Q: The target is a protein-tyrosine-phosphatase from Ligilactobacillus, with this sequence: MLTNCDNFRDMGGIKTHDGHVLKEKKIIRSGKLSNLNDDDVVFLEKYGLKHDVDFRSMSERKNEPDRIPASVRYHFAPVFPVDETRSGNDKWESRRNYYVDEQAAFKDMLDAYNDIVLQDCAKKAYREFFDVLLANDKDDESVLFHCSAGKDRTGMGAVYLLTVLGVDETVIRADYLASNKYLRGQQKKEEVRALQKGEIFAKNIFNLGSVSEHYLDCALGTMTREYGSIGEYLEKELKLSANEQEDLRKIYLK

The starting binder is this nanobody: QVQLVESGGGLVQAGGSLRLSCAASGITFSDYDTGWYRQAPGKERELVAGIDSDGGGTYYADSVKGRFTISRDNAKNTVYLQMNSLKPEDTAVYYCAAFNFDSPLDDYWGQGTQVTVSS

This is the structural model for those sequences.
């Protein structure tokens, strides 16, 4: 168990619709790894961590570099290589809206989930994620994938992986929403600070810091409208072949 | 305790100039993107100008481009707005802001300074 890492969990034990189970200590998700203490680094090494996949932007990586064991290979796979919210005057107006429109962050999150599906940089990042997963074919070696809070960019990575592995949609959705449980302590601290700046602002901080069925539905709906299904998206847009999907099942299921 | 204090507002004739200053205490401006917003009576607060924490990017509302210049002096922990060729439409309360776009919980606002442009 990591001390200084939010939203850390092993995906082992999740069941597929046909009765298989994800292997333990093979695939782990988390928030950022910048605050790990020495015991956390030792824990990850003993856990068998081999690959660290970082979905964060260039600025997030620069400002808060991962602190991982020397034996772990770092993979930089930014879903948004440049901060999407820093485009010209739009970032300044978007931030002002957090003080006057209680739905501003909710709308921003919907836009971000739409962009996760549609943008070529996001598709490239998730393709690289699957490349790392395919290369991690030895028992007792694991992949960790993360973003900042481990809820959105990481949550979509988990949705894709669990779909490939044959996990039922209800279980996938529960895993996605579980980030609210794992982030509850952080969310509570943020709520206290946000209320000092007003209720509209606090609502926006809550929406920004949580996951919602509406966010996931936005991404899934976009995939359906633009590409037909999540299965078509994975195969056609991420170029994850049927053989590669079967290889993933062989590596990660027991 | 964080404070942003605006100064330099006042009454000016159309075509004139004013220079606004915003001094910060309790934070270091070099860690923040900083800027100016304004709010006229009966209108929503709107962006006037912004400047990145390192001075690399500046941003202006279309209505002020070419007339206003934002700058910062990190040694003095101060951001400035030079306002030239003022128009009656520029009449508003001007607010200093310091934002962390990666972490909105670290956003701060000043109390505002009145600028009145008479025709």
């Amino acid at each position: 168990m990591l001390t200084n890492c939010d939203n850390f969990r092993d995906m082992g034990g999740i069941k597929t619709h046909d009765g298989h189970v994800l292997k333990e200590k093979k695939i782990i998700r988390s928030g950022k790894l910048s605050n790990l203490n020495d015991d956390d680094v030792v824990f990850l090494e003993k856990y068998g961590l081999k690959h660290d996949v970082d979905f964060r932007s260039m600025s997030e990586r620069k400002n808060e570099p991962d602190r991982i064991p020397a034996s772990v290979r770092y993979h930089f796979a930014p879903v948004f290589p440049v901060d999407e919210t820093r485009s010209g005057n739009d970032k300044w107006e978007s931030r002002r809206n957090y003080y006057v429109d209680e739905q501003a962050a909710f709308k921003d999150m919907l836009d971000a989930y739409n962009d996760i599906v549609l943008q070529d940089c996001a598709k490239k990042a998730y393709r690289e994620f699957f490349d790392v997963l395919l290369a991690n074919d030895k028992d007792d070696e694991s992949v960790l994938f993360h973003c900042s809070a481990g809820k959105d960019r990481t949550g979509m990575g988990a949705v894709y992986l669990l779909t490939v592995l044959g996990v039922d949609e209800t279980v996938i959705r529960a895993d996605y929403l579980a980030s609210n449980k794992y982030l509850r302590g952080q969310q509570k601290k943020e709520e206290v600070r946000a209320l000092q700046k007003g209720e509209i602002f606090a609502k926006n901080i809550f929406n920004l810091g949580s996951v919602s069925e509406h966010y996931l539905d936005c991404a899934l709906g976009t995939m359906t409208r633009e590409y037909g299904s999540i299965g078509e998206y994975l195969e056609k847009e991420l170029k994850l072949s049927a053989n590669e999907q079967e290889d993933l099942r062989k590596i990660y299921l027991k | 305790q964080v404070q942003l204090v605006e100064s330099g507002g006042g009454l000016v004739q159309a075509g004139g100039s004013l220079r606004l200053s915003c001094a910060a205490s309790g934070i270091t401006f070099s860690d923040y993107d900083t800027g100016w917003y304004r709010q006229a009576p009966g209108k929503e607060r709107e962006l006037v100008a912004g400047i990145d924490s390192d001075g690399g990017g500046t941003y202006y509302a279309d209505s002020v481009k070419g007339r206003f210049t934002i700058s910062r002096d990190n040694a003095k922990n101060t951001v400035y707005l030079q306002m030239n060729s003022l128009k009656p439409e520029d009449t508003a309360v001007y607010y200093c802001a310091a934002f962390n776009f990666d972490s909105p919980l670290d956003d701060y606002w000043g109390q505002g300074t009145q600028v009145t442009v008479s025709s």

Where do the two meet?

A: The site is largely helical. It includes the target's K91, W92, R95, R96 and Y99, a stretch carrying E190, R193, A194, K197, F201, I205 and L208, and a patch from M58 to E64. Numbering is sequential along each chain, with no antibody scheme. All structures and binding outcomes here are predictions, with no measured affinities behind them.

Q: The starting design is the first baseline. Its Y59 in CDR2 rests against the target's G88, K91 and W92. Its D107 in CDR3 forms a salt bridge with target R95 and hydrogen bonds to Y99 and K197. What do Y59K and D107R do?

A: They are predicted to impair binding severely, and no reliable pose emerges. Both put positive charge beside basic target residues, so repulsion is plausible, though neither mutation is tested alone.

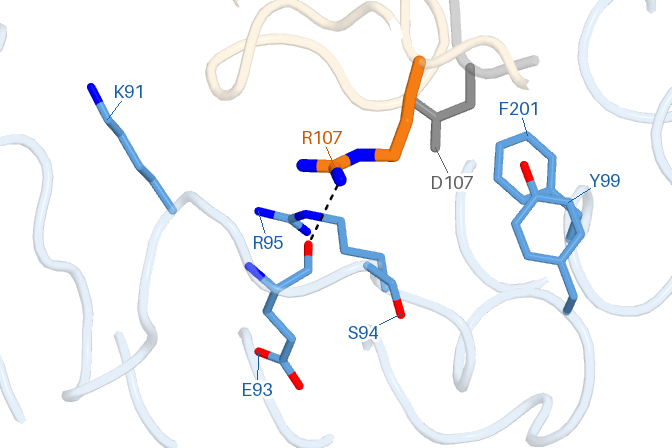
D107R near target K91, R95 and Y99, with the old side chain in gray, the new one in orange and target residues in blue. In every panel, a dashed line is a polar contact in that particular model; the text goes by what most predictions agree on, which may be fewer bonds.

Q: In CDR3, P104 sits against the target's R95, F201, I205 and L208. L105 touches target E190, R193, A194 and I205, and its backbone hydrogen bonds to R193 and K197. How about P104S with L105M?

A: This variant is predicted to destabilize the complex greatly, leaving its placement uncertain. Serine gives up proline's rigidity and nonpolar surface, while methionine is more flexible than leucine. Either could loosen the fit.

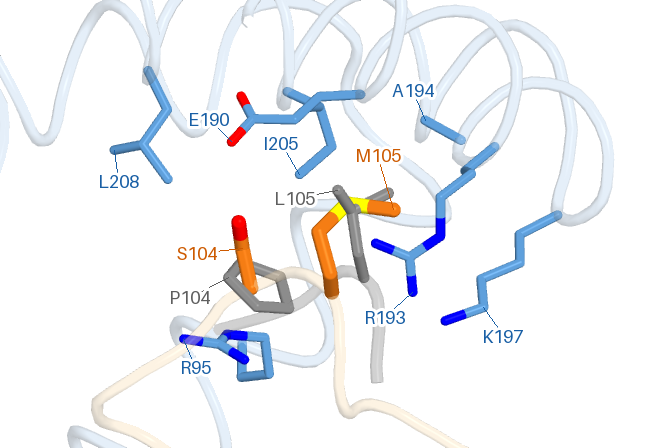
P104S and L105M among target R95, R193, I205 and L208.

Q: G50 in CDR2 only grazes target W92, while D107 pairs with target R95. What follows from G50L and D107E?

A: The pair is predicted to diminish binding. The nanobody adopts a different pose, with L50 against the target's W92 and Y99, and E107 forming a salt bridge with K197 instead of R95. Added bulk or the longer acid may displace the original arrangement.

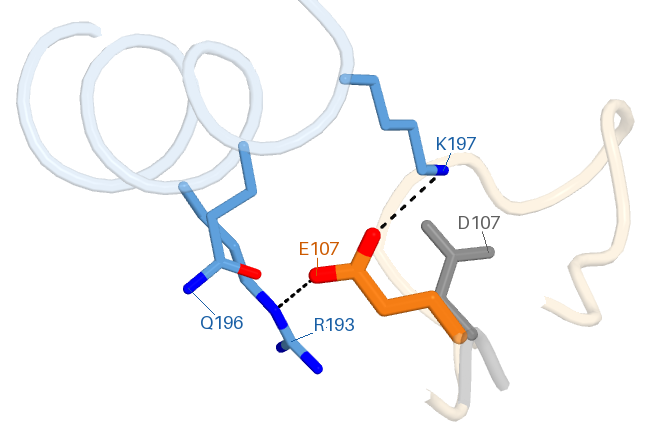
D107E near target R193, Q196 and K197, with the old binder laid onto the new pose.

Q: What about L105Y alone, replacing the leucine that lies among target E190, R193, A194 and I205?

A: It is predicted to impair binding sharply. Tyrosine keeps the target's E190 and R193 but loses A194, I205 and both backbone hydrogen bonds. The binder's P104 also parts from target R95 and F201. The ring is probably too bulky to sit as leucine does.

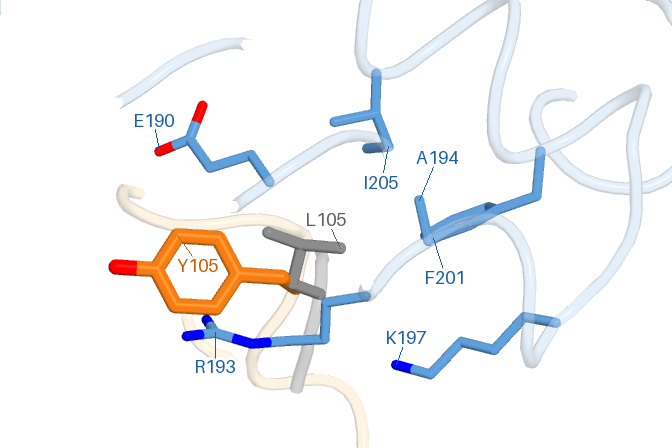
L105Y beside target E190, R193, A194 and I205.

Q: D52 in CDR2 has a salt bridge with target K91. Suppose D52E is combined with L105Q, at that same leucine?

A: Together they are predicted to destabilize the complex. E52 retains the bridge. Q105 hydrogen bonds to target E190 and still touches I205, but loses R193, A194 and K197, and the binder's E44 loses its bridge to target R96. A polar amide may be a poor substitute for leucine's packing, although D52E could contribute.

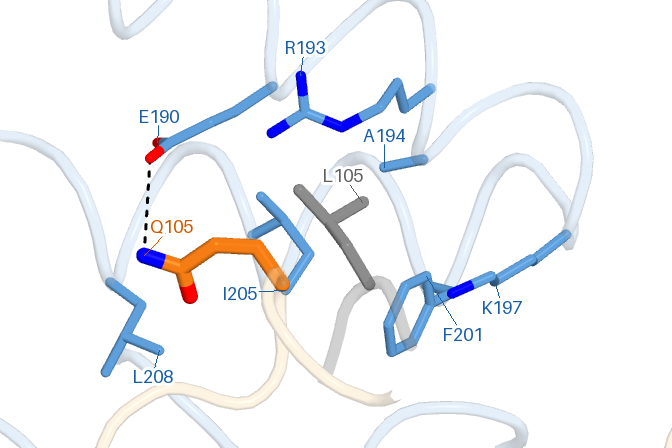
L105Q near target E190, A194, K197 and I205.

Q: N100 in CDR3 hydrogen bonds to target R95 through its backbone. What does N100Y do?

A: It is predicted to improve binding, and becomes the baseline. The backbone bond persists and tyrosine gains no clear contact of its own. The neighbouring F101 now meets the target's N63 and E64, while the binder's L47 and Y60 lose backbone bonds. The benefit may come indirectly, from how the loop settles.

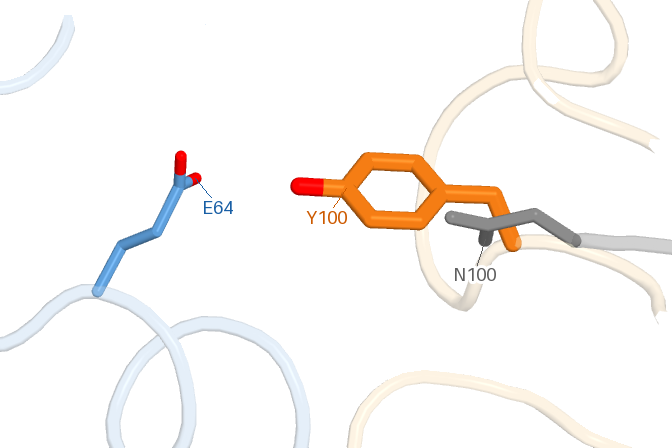
N100Y with target E64.

Q: I51 in CDR2 has only marginal contact with target W92, and F99 in CDR3 lies against W92 and R95. How do I51L and F99W fare?

A: This combination is predicted to diminish binding substantially. Both residues keep their partners, but the pose shifts, breaking the hydrogen bond from framework Y37 to the target's W92 backbone and the bridge from E44 to target R96. The larger ring may push the surfaces out of register, though I51L could share the blame.

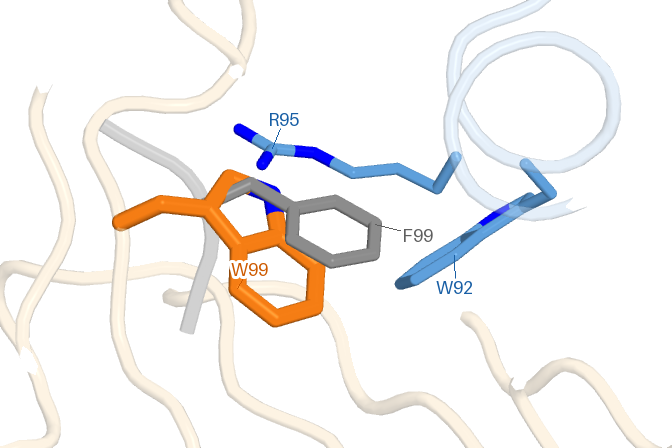
F99W against target W92 and R95.

Q: In this baseline, Y59 touches target W92, and P104 nestles among target R95, Y98, F201, I205 and L208. What happens with Y59S and P104F?

A: They are predicted to destabilize the complex markedly. S59 touches the target's G88, N89 and W92 and hydrogen bonds to the N89 backbone. F104 keeps proline's partners except F201. The contacts hardly explain so large a drop, but losing proline's constraint or tyrosine's broad face could matter.

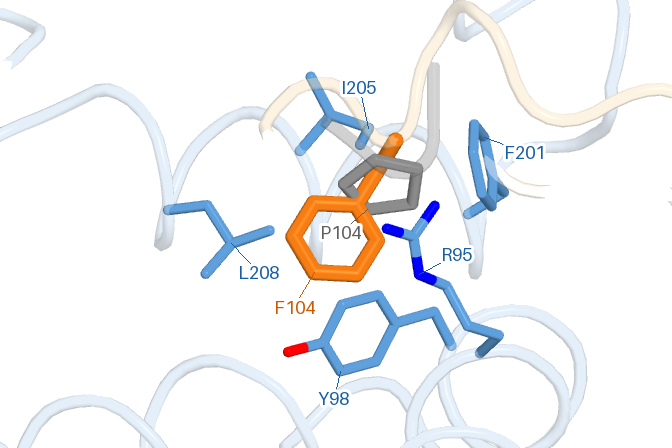
P104F among target R95, Y98, F201, I205 and L208.

Q: And P104Y with L105F, where proline and leucine share target I205 and reach F201 and A194, respectively?

A: The variant is predicted to impair binding heavily. Y104 loses target F201, while F105 loses A194 and the backbone bond to K197. The pose shifts, and the binder's Y100 no longer bonds to target R95. Two rings probably crowd a surface that suits compact side chains.

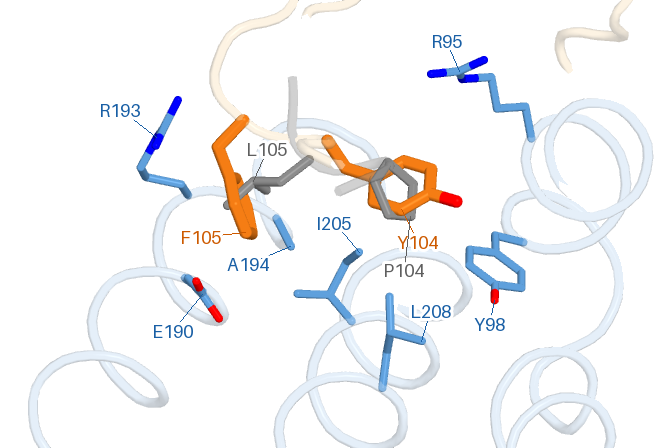
P104Y and L105F near target Y98, R193, A194 and I205.

Q: F99 packs against the target's W92 and R95. What is the effect of F99D alone?

A: It is predicted to diminish binding drastically, with no dependable pose. An acid might seem a match for arginine, but this position probably needs a nonpolar face against the tryptophan, where a charge would be costly to bury.

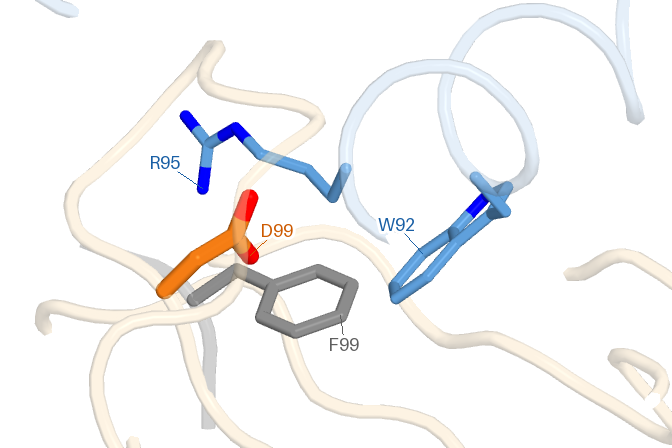
F99D beside target W92 and R95, with the variant laid onto the earlier design's pose.

Q: D54 in CDR2 has no consistent target contact, and D106 in CDR3 forms a salt bridge with target R193. What about D54Y and D106W?

A: These mutations are predicted to boost binding, and both enter the baseline. Y54 reaches the target's M58, S59 and K62, W106 lies against R193, and the binder's D102 gains a hydrogen bond to target S148. Tyrosine adds contact area, and tryptophan may offset the lost bridge through a cation–π interaction. Their separate contributions are unknown.

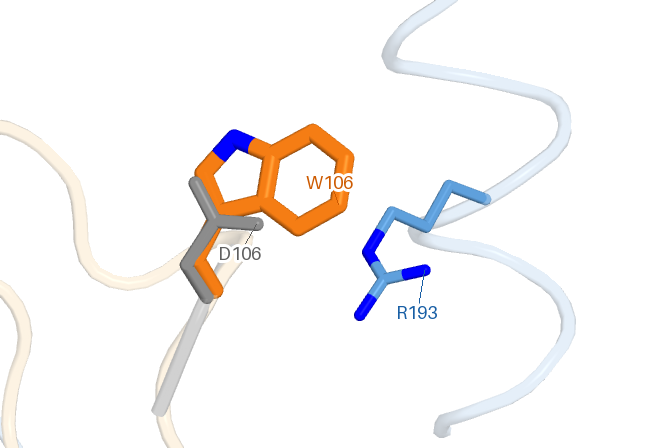
D106W against target R193.

Q: With F99 on target W92 and R95, and the Y100 backbone bonded to R95, what comes of F99D plus Y100D?

A: The pair is predicted to destabilize the complex severely, and no trustworthy placement is found. F99D already did comparable damage in the previous baseline, so this says little about Y100D itself.

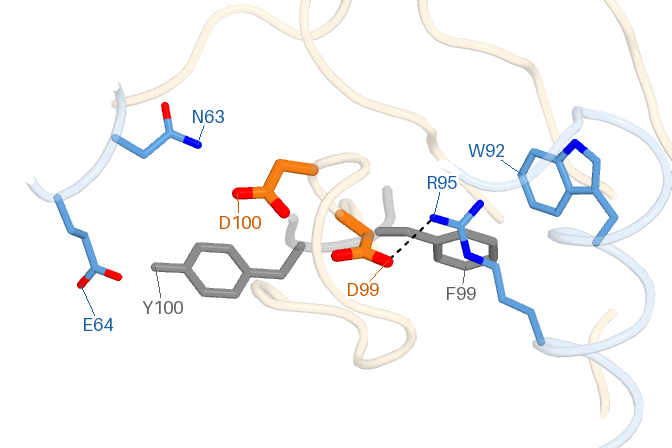
F99D and Y100D near target N63, E64, W92 and R95.

Q: S103 in CDR3 just brushes target R95, next to P104 in its pocket of target Y98, F201, I205 and L208. How does S103G with P104Y turn out?

A: It is predicted to impair binding greatly, leaving the pose unresolved. Adding glycine while removing proline probably makes the loop too flexible. Every variant replacing P104 fares badly, although each carries a second mutation.

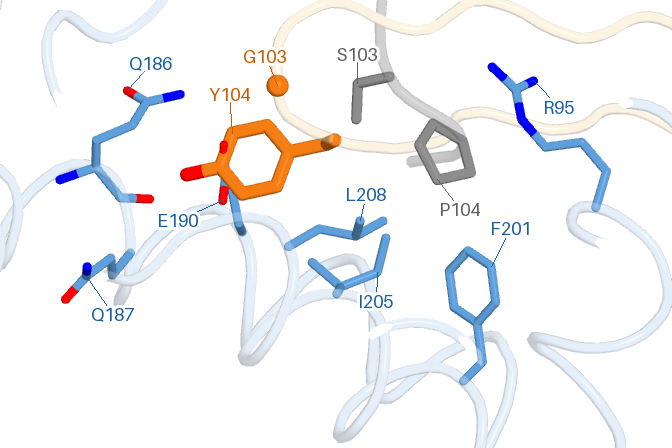
S103G and P104Y near target R95, F201, I205 and L208, with the variant laid onto the earlier design's pose.

Q: F101 in CDR3 now lies against the target's E60, N63 and E64. What does F101L change?

A: The mutation is predicted to diminish binding. Leucine makes only glancing contact with target N63 and R95. The binder's D52 also loses its bridge to target K91, and Y54 loses K62. The aromatic ring seems to span this patch and help seat CDR2 nearby.

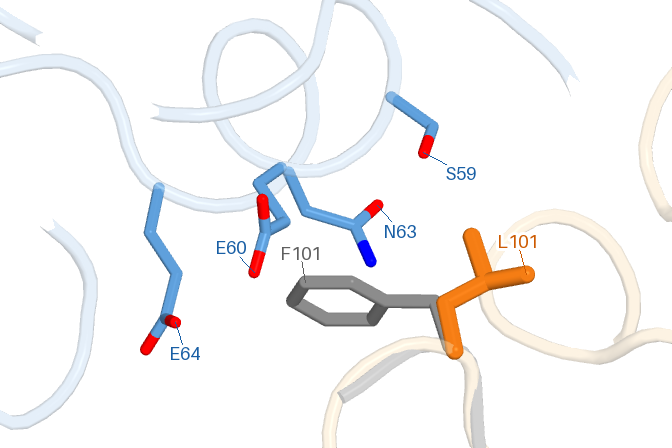
F101L near target S59, E60, N63 and E64.

Q: In CDR1, D31 lightly touches target N63, and T34 is at the fringe of target W92. What do D31E and T34M do?

A: They are predicted to stabilize the complex, and both are kept. E31 packs against target N63, plausibly through its extra reach. M34 remains peripheral to W92, so the contacts reveal no role for it, and neither mutation can be credited alone.

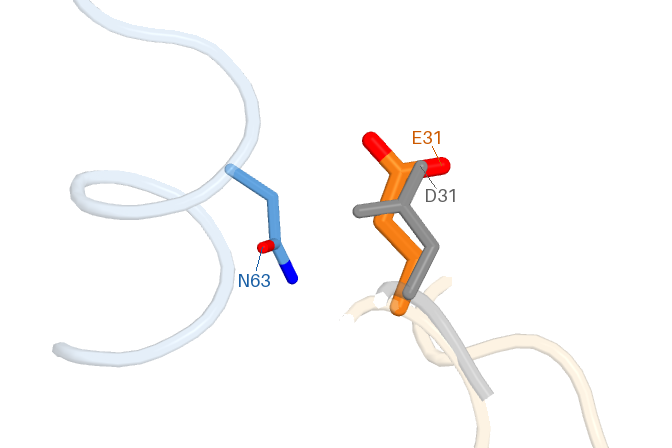
D31E beside target N63.

Q: Which design comes out best overall?

A: That latest baseline, carrying D31E, T34M, D54Y, N100Y and D106W. It has a confidently modelled interface and is predicted to improve binding greatly over the start. Its sequence is: QVQLVESGGGLVQAGGSLRLSCAASGITFSEYDMGWYRQAPGKERELVAGIDSYGGGTYYADSVKGRFTISRDNAKNTVYLQMNSLKPEDTAVYYCAAFYFDSPLWDYWGQGTQVTVSS

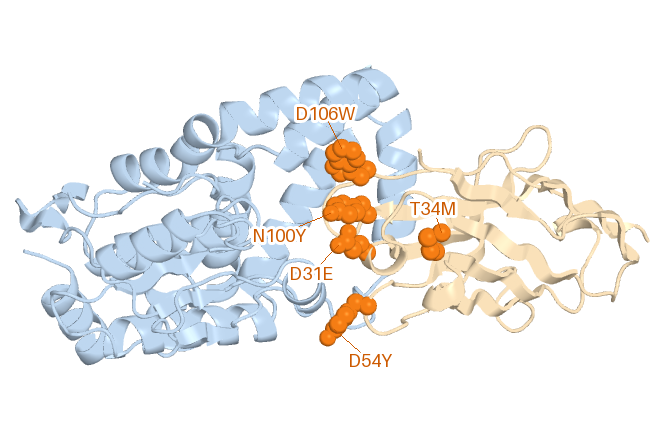
The final complex, with the target in pale blue, the binder in pale orange and side chains that differ from the start as orange spheres.

Q: What does this target want from a binder?

A: The predictions favor phenylalanine at binder position 99 against target W92 and R95, and compact, nonpolar P104 and L105 on the surface around target A194, F201, I205 and L208. The best design also retains acids facing the target's basic residues, D33 and D52 at K91 and D107 at R95, with Y37, L47 and Y59 around target W92.

Aromatics look useful around this core: F101 on target E60, N63 and E64, Y100 beside it in the loop and, as a pair, Y54 near target M58 and W106 on R193. E31 with M34 is also favored.

The predictions argue against an acid at binder position 99, leucine at 101 and a ring at 105. With less certainty, since those mutations come in pairs, they also discourage replacing P104, enlarging F99, making 105 polar, or placing positive charges at 59 and 107.